Fitting a nanobody to a DUF952 protein from Dactylosporangium

How can a binder cover a surface where nonpolar rings sit beside acidic and small polar side chains? Burying the rings is favorable, but polar groups that lose their water need new partners. That is the problem at this site on a DUF952 domain-containing protein from Dactylosporangium. Structures and outcomes here are all computed, with effects on binding judged by a model's score rather than by experiment.

The target sequence is: MIVYKILLPAEWAAFQRAGTFTGSPLDRADGFIHLSTAEQVHTTATRYFADEPALVVLSIDTEPFGEAIRWESNKHGTFPHLYSQLPASAVSRTRHITDRADLLGLAD

The starting nanobody is: QVQLQESGGGLVQAGGSLRLSCAASGSIIDDDLLTWYRQAPGKQREWVATMFSKDWFHYASSVEGRFTLSRDNAKNTVYLQMNSLKPEDTAVYYCNLWLSGTKYWGQGTQVTVSS

Co-folded model of the target and the binder:
């Protein structure tokens, strides 16, 4: 199953240099990496990244992570959470987004 | 193009051990994602273990403490050491390599654990 991570461009640049991603500030505070389904990613971008002129959206296969992916609920729905670092090798596609409408109907 | 070949399957009594091998052609194993899955007849494929790097391994809770990943860089081979085998470990075991957005699969090796 493919899920998505929304990054700021500077976070993506740091991820590429390090080879692993340890989380955005919120991810580190919560103790897991926040991910989105194809149906959730547009809403997440508009809700939490409204003022950002550009985003990087990563496609990630959940299967290699196994039990480190947990589907957990909050008031907004049930979301995939990654209880692990994210290696660059797990990223199957990178999208550079300046129009959030381009996040509607993602297929991988 | 990467090719993967599993070997080391067979018939073993419960409590016994097997070591599976996943040999890769021309791939770099360090920092590549190599994953073991298993599939019993009539069931969905089940995640078993992943090597994210030489020092970073995850195991399914059903196999943790019994199964161990390791690597031989000279042979371009990843091993799954399976100890204390149980009848419920009976399945075809597949290795999978995730490389640059492409998945490569082996053909599988049969493991049968008799009681």
């Amino acid at each position: 199953m493919i899920v998505y991570k929304i990054l700021l461009p500077a976070e993506w640049a740091a991820f590429q240099r390090a080879g692993t991603f340890t989380g955005s500030p919120l991810d580190r505070a919560d103790g897991f990496i926040h991910l989105s389904t194809a149906e959730q990613v547009h809403t997440t971008a508009t809700r939490y990244f409204a003022d950002e002129p550009a985003l990087v959206v990563l496609s990630i296969d959940t299967e290699p992570f196994g039990e480190a992916i947990r589907w957990e609920s909050n008031k907004h729905g049930t979301f995939p959470h990654l209880y692990s670092q994210l290696p660059a090798s797990a990223v199957s596609r990178t999208r550079h987004i300046t129009d959030r409408a381009d996040l509607l109907g993602l297929a991988d | 193009q990467v090719q993967l070949q599993e070997s080391g399957g067979g018939l073993v009594q419960a409590g016994g051990s097997l070591r599976l091998s996943c040999a890769a052609s021309g791939s770099i194993i360090d920092d590549d994602l190599l994953t073991w899955y298993r599939q019993a007849p009539g069931k969905q494929r089940e995640w078993v273990a992943t090597m994210f790097s030489k020092d970073w391994f995850h195991y399914a809770s059903s196999v943790e403490g019994r199964f161990t990943l390791s690597r031989d860089n000279a042979k371009n081979t990843v091993y799954l050491q399976m100890n204390s085998l149980k009848p419920e470990d009976t399945a075809v075991y597949y290795c999978n390599l995730w490389l640059s957005g492409t998945k490569y699969w082996g053909q599988g090796t049969q493991v049968t654990v008799s009681s």

Numbering is sequential along each chain, not by an antibody scheme. The target offers helical residues E63, P64, F65, S89 and A90, strand residues D61 and S92, and loop residues 66 to 68, S84, Q85 and P87.

The starting binder lays L33, T50, F52 and W56 across the region around target P64 and P87. Its framework residues W47 and S61 meet the loop at target E67, while its K103 forms salt bridges with target D61 and E63. Every replacement is in the binder, and each mutant is compared with the template, the best design up to that point.

What does F52L/G101Q do to the starting design? This mutant is far inferior by the score and is set aside. In the template, CDR2 residue F52 rests on target P64, F65 and P87, while G101 in CDR3 only grazes target S92. The mutant has no reliable pose, so its contacts are unknown. Losing a ring that stacks well on prolines is a plausible cause.

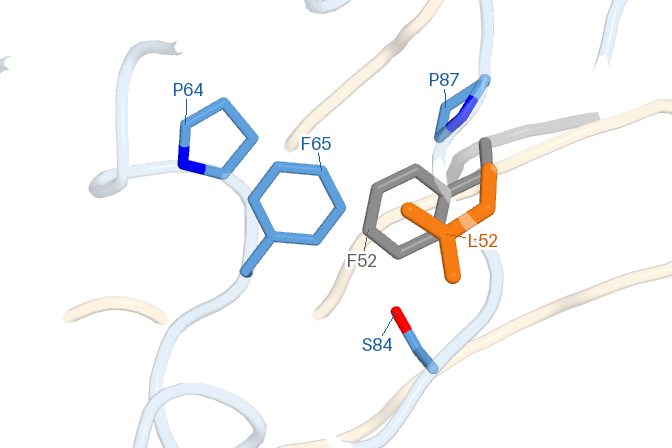
F52L is shown with the old side chain gray, the new one orange, and target P64, F65, S84 and P87 blue. The close-ups each come from a single predicted structure, whose polar contacts are dashed; the text follows the consensus of the predictions, so the two can differ.

How does L33I/W56L/H58L compare? It is superior by the score and becomes the template. In CDR1, I33 keeps target P64 and A90, though not S89. In CDR2, L56 covers target Q85 and P87 as tryptophan did, and L58 packs against target F65, which histidine merely brushed. That nonpolar contact may be the gain, but the three replacements cannot be separated.

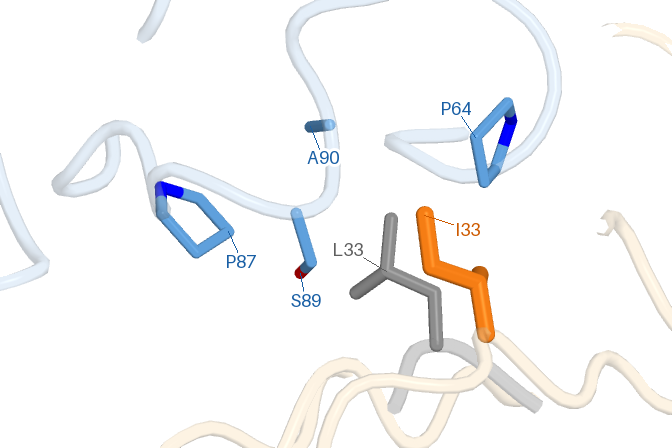
L33I is shown with target P64, P87, S89 and A90.

What follows from W98L/G101N in CDR3? The pair is expected to help binding and is carried forward. W98, which in this template lies on target A90 and S92, gives way to a leucine that just reaches target P64. Glycine had no steady contact, whereas N101 packs on target S92 and hydrogen-bonds to its backbone. An amide suits a strand's polar backbone, though removing tryptophan may also contribute.

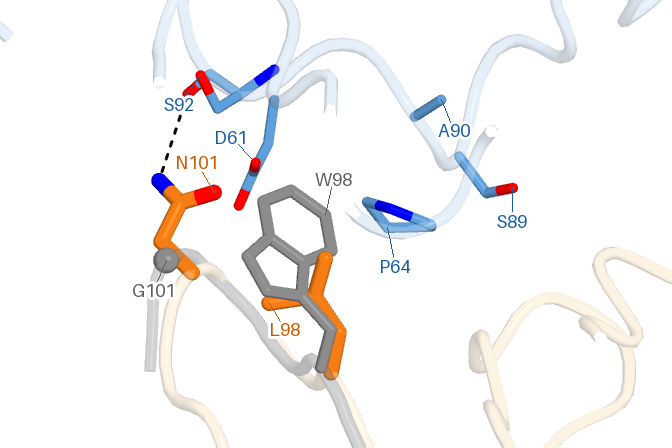
W98L and G101N are shown with target D61, P64, S89, A90 and S92.

What happens with two tryptophans, F52W/L58W? The mutant is far inferior by the score and is dropped. W52 keeps phenylalanine's partners and adds target A90. L58 meets target F65 and S84 in the template, but W58 holds only S84. The larger rings may fit poorly, and touching more residues need not mean packing better.

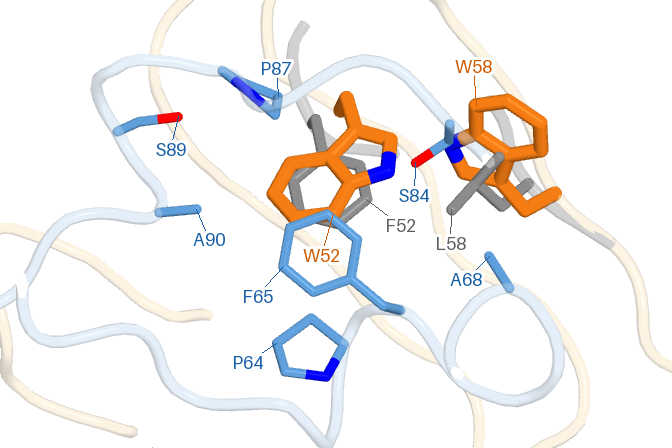
F52W and L58W are shown with target residues including P64, F65, S84, P87 and A90.

What is the effect of K54E/L99R? It is superior by the score, making this the new template. Neither position 54 in CDR2 nor 99 in CDR3 touches the target steadily, before or after. Contacts do not explain the gain, which might reflect loop shape or longer-range electrostatics.

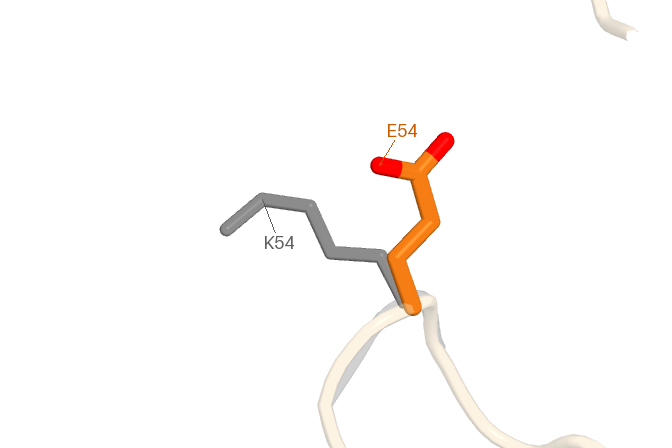
K54E is shown with no target residue close enough to draw.

How does I33L/L58F fare? It is expected to hurt binding greatly, and the template stands. I33 touches target P64, S89 and A90 in this template, and L33 loses A90. F58 keeps target F65 and S84 and adds A68. Binder F52 and N101 gain hydrogen bonds, but binder W47 loses one to the target P64 backbone and binder D31 leaves target S89. Altered side-chain shapes may shift the whole interface.

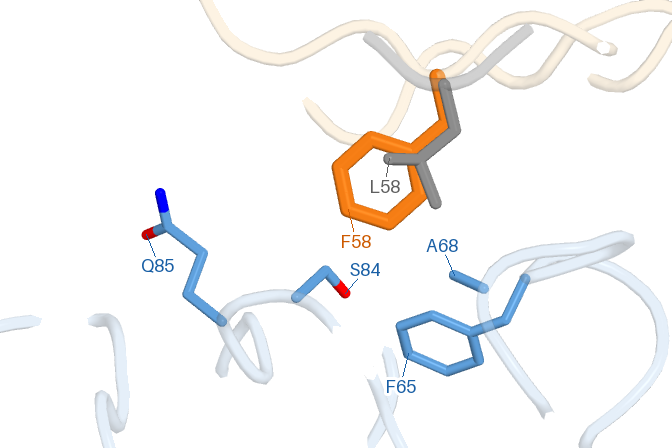
L58F is shown with target F65, A68, S84 and Q85.

What about T35Y/L56I/Y59R? By the score it is inferior, so it is not kept. In CDR1, T35 only skims target P64, while Y35 packs on P64 and E63 and hydrogen-bonds to E63, which binder Y37 now also reaches. I56 retains leucine's partners, and R59 in CDR2 gives up a faint contact with target E67. Binder W47 and N101 lose their bonds to the target backbone, although N101 bonds to S92 another way. The new contacts may come at the expense of better ones.

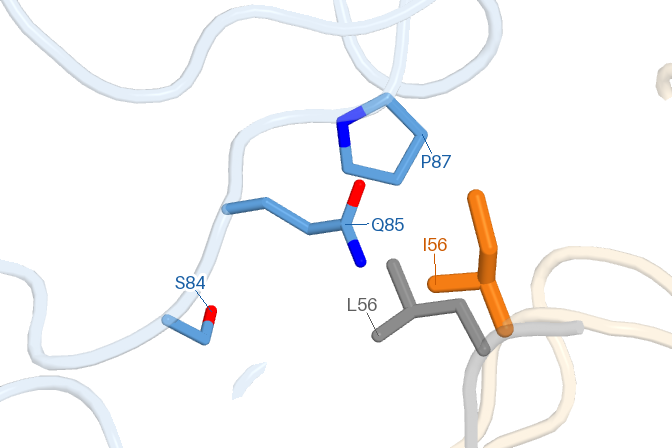
L56I is shown with target S84, Q85 and P87.

What do three isoleucines, F52I/L56I/L58I, do in CDR2? The result is far inferior by the score and is discarded. Each loses a target partner: P64 at position 52, P87 at 56 and S84 at 58. Binder I33 picks up target P87, and binder D31 trades packing on target S89 for a hydrogen bond. Isoleucine branches close to the backbone and probably covers this patch less well.

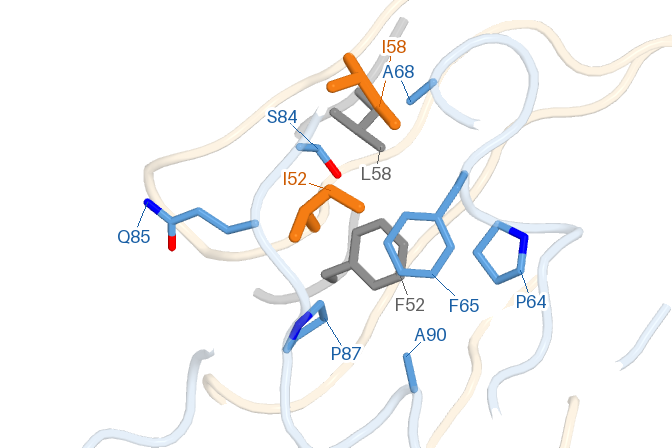
F52I and L58I are shown with target residues including P64, F65, S84 and P87.

Where does T50G/Y59F lead? It is expected to hurt binding, leaving the template unchanged. T50 in CDR2 both packs on target P64 and hydrogen-bonds to its backbone, and glycine does neither. F59 grazes target E67 just as tyrosine did, so the missing threonine is the likelier cause.

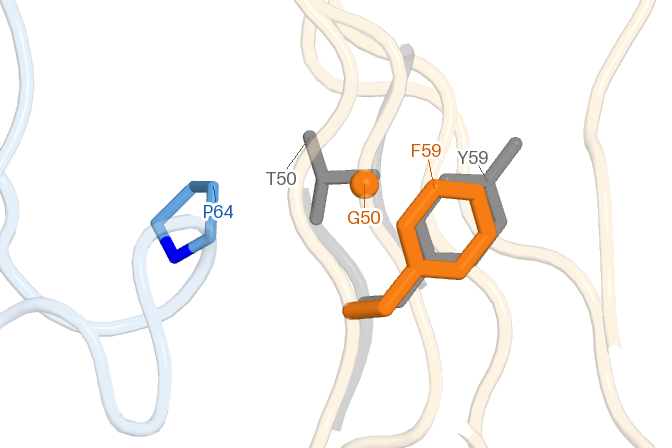
T50G and Y59F are shown with target P64.

And I33W/T50D? This pair is far inferior by the score and goes no further. Both original residues lie against target P64, and the mutant cannot be placed with confidence. Tryptophan may crowd the site, while aspartate normally cannot donate a hydrogen bond to a backbone carbonyl and brings negative charge to an acidic region.

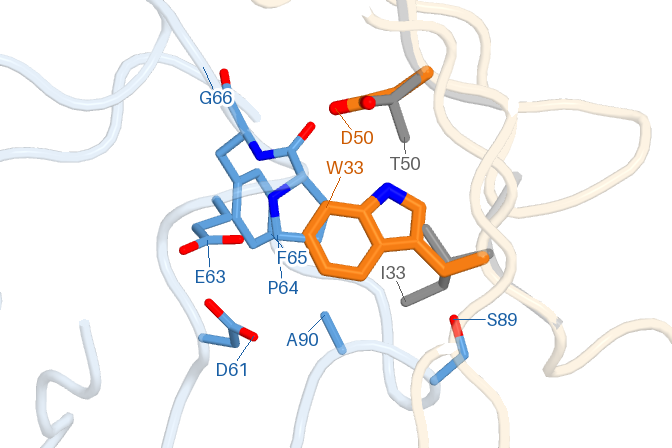
I33W and T50D, laid onto the template's pose, are shown with target residues including E63, P64, S89 and A90.

What comes of L56I/L58Y/L98Y? It is expected to hurt binding severely and is not adopted. I56 keeps target P87 but loses Q85, and Y58 keeps target S84 but loses F65. Y98 exchanges a marginal contact with target P64 for packing on D61. That contact with an acid seems a poor substitute for the lost CDR2 packing.

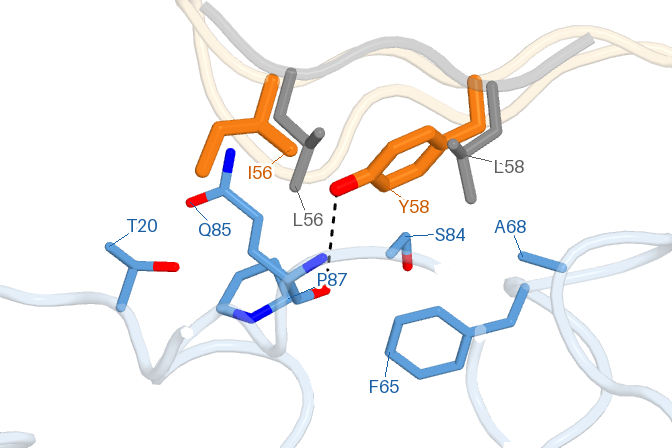
L58Y and L56I are shown with target residues including F65, S84, Q85 and P87.

How is T50I/F52I/L56R judged? It is far inferior by the score, so the template stays. No dependable pose emerges. The replacements remove the hydroxyl that bonds to target P64, take away the ring lying on P64, F65 and P87, and put a charge where leucine covered Q85 and P87. Any of these could be responsible.

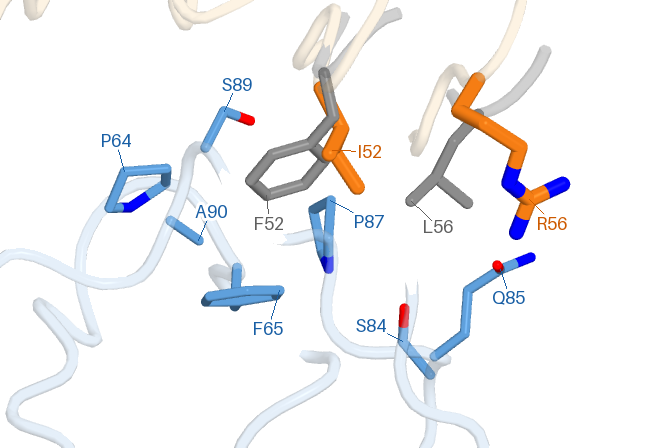
F52I and L56R, laid onto the template's pose, are shown with target residues including P64, F65, Q85 and P87.

What does I33F/F52L/L56R produce? The mutant is far inferior by the score and is left behind. F33 adds target P87 to isoleucine's partners, but L52 retains only target F65. R56 keeps target Q85 and hydrogen-bonds to S84 while losing P87. Binder W47 also loses its bond to target P64, and binder L58 leaves target S84. A ring at 33 apparently cannot stand in for the one at 52, at least in this combination.

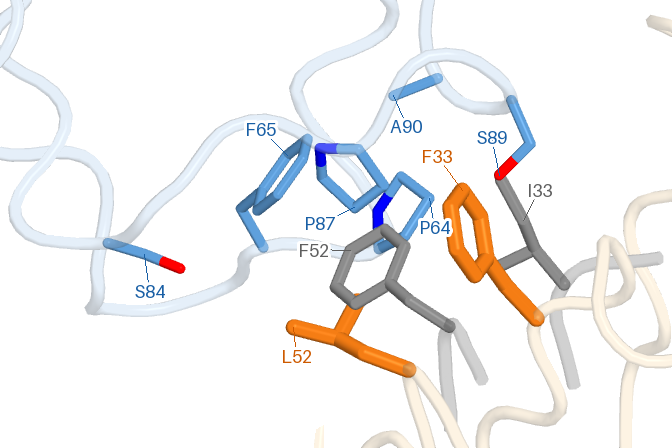
I33F and F52L are shown with target residues including P64, F65, P87 and A90.

What is the verdict on T50S/F52W/Y59N? It is expected to hurt binding greatly and is not retained. S50 preserves the hydrogen bond to target P64 but not the packing, and N59 loses the slight touch on target E67. W52 again adds target A90, while binder I33 loses A90 and binder L58 loses target S84. The larger ring may be displacing its neighbors.

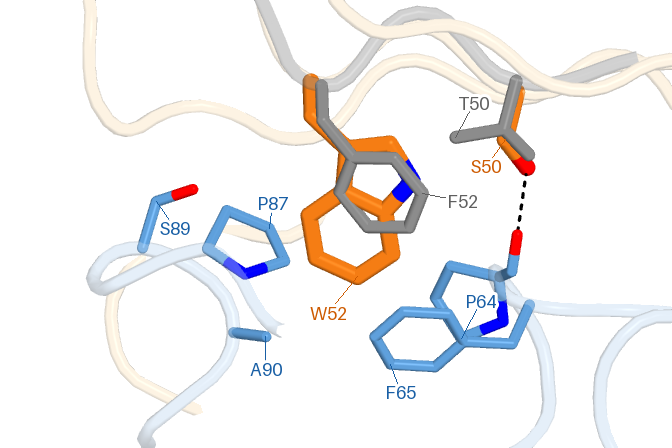
F52W and T50S are shown with target P64, F65, P87, S89 and A90.

How does L58Y/N101T measure up? It is inferior by the score, and the template holds. Y58 gains a hydrogen bond to target S84 but leaves F65. T101 only brushes target S92, without asparagine's bond to the backbone. The new polar contact seems not to repay those losses.

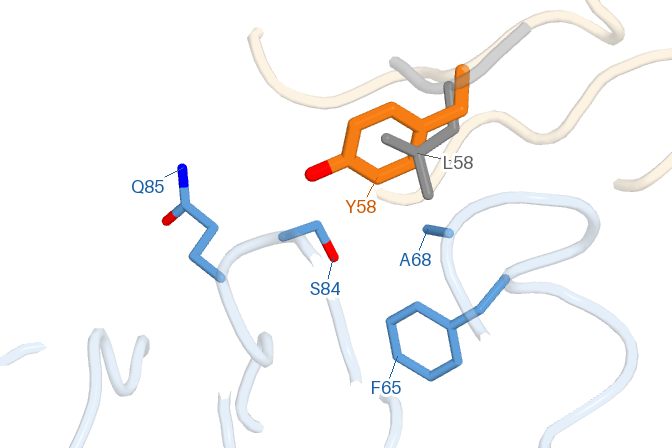
L58Y is shown with target F65, A68, S84 and Q85.

What results from D31G/T35E/F52L? It is expected to hurt binding badly and is dropped, with no trustworthy pose. In the template, CDR1 residue D31 packs on target S89 and T35 skims target P64. Glycine removes the first side chain and glutamate may be repelled by target E63, adding to the loss of the ring at 52.

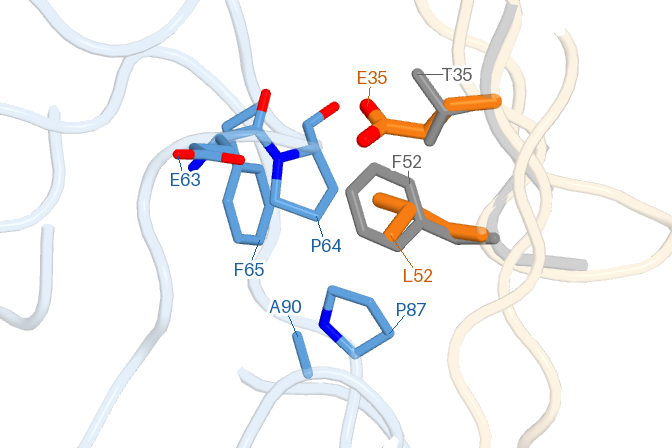
F52L and T35E, laid onto the template's pose, are shown with target E63, P64, F65, P87 and A90.

What if leucine and phenylalanine trade places, as in F52L/L58F? The swap is far inferior by the score and is not kept. Both template residues touch target F65, but the mutant's pose is too uncertain to assign contacts. Since composition is unchanged, the placement of each shape appears to matter more than overall hydrophobicity.

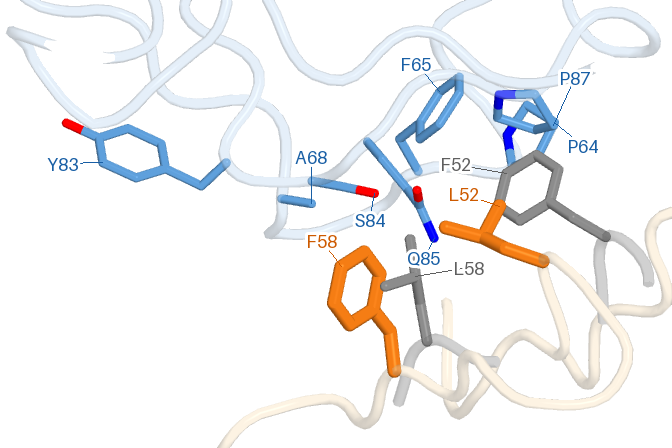
F52L and L58F are shown with target residues including P64, F65, S84 and P87.

How does F52S/L98F perform? It is expected to hurt binding heavily and is set aside. The model finds no convincing pose. Small, polar serine probably leaves target P64, F65 and P87 uncovered, and a ring at 98, where leucine only grazes P64, does not rescue the design.

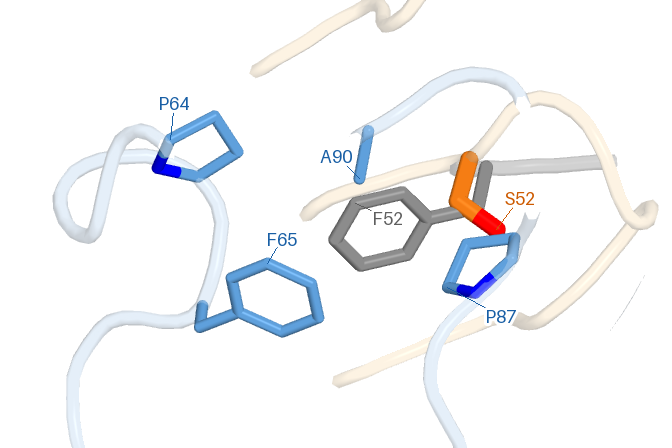
F52S, laid onto the template's pose, is shown with target P64, F65, P87 and A90.

What is the outcome of F52I/L58A? By the score it is far inferior, and the template remains. Its pose is also uncertain. Both replacements shrink side chains that lie on target F65, which plausibly leaves too little nonpolar surface to seat CDR2.

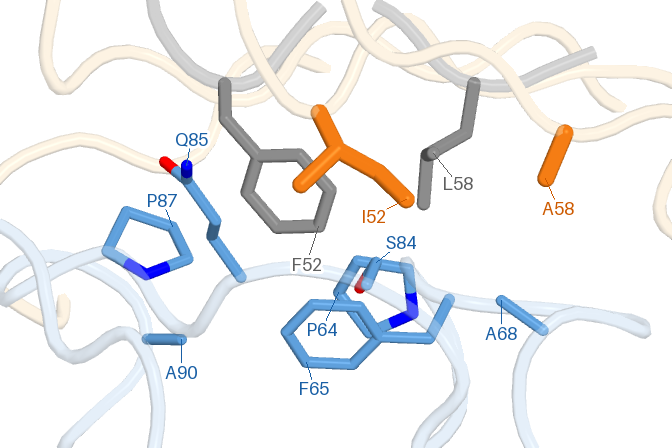
F52I and L58A are shown with target residues including P64, F65, S84 and P87.

The best design overall is the template established by K54E/L99R, carrying L33I/K54E/W56L/H58L/W98L/L99R/G101N. It is far superior to the start by the score, and its interface is predicted with confidence.

Its sequence is: QVQLQESGGGLVQAGGSLRLSCAASGSIIDDDILTWYRQAPGKQREWVATMFSEDLFLYASSVEGRFTLSRDNAKNTVYLQMNSLKPEDTAVYYCNLLRSNTKYWGQGTQVTVSS

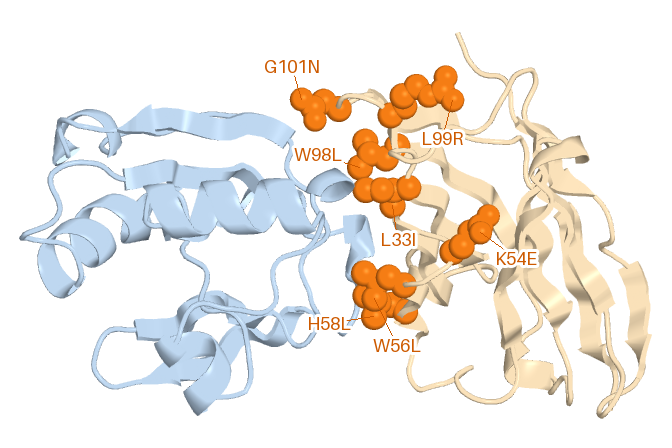
The final complex is shown with the target pale blue, the binder pale orange, and side chains that differ from the start as orange spheres.

For this target, the predictions favor close nonpolar packing over P64, F65 and P87. Binder position 52 appears to need phenylalanine: every mutant replacing it fares far worse, although each also carries other changes. Around it, the favored binder residues are isoleucine at 33 against target P64, S89 and A90, leucine at 56 against Q85 and P87, and leucine at 58 against F65 and S84. Threonine at 50 supplies both packing and a hydrogen bond to the target P64 backbone, which binder W47 also engages.

At the rim, the predictions favor asparagine at binder 101 facing target S92, alongside leucine at 98. Binder K103 pairs with target D61 and E63, and binder S61 with target E67, though neither binder residue is tested by replacement. The predictions disfavor added bulk at binder 33 or 58, acids at 35 or 50, and isoleucine or arginine at 56, all on evidence from combined replacements. They also weigh against gaining a polar contact at the cost of the central packing.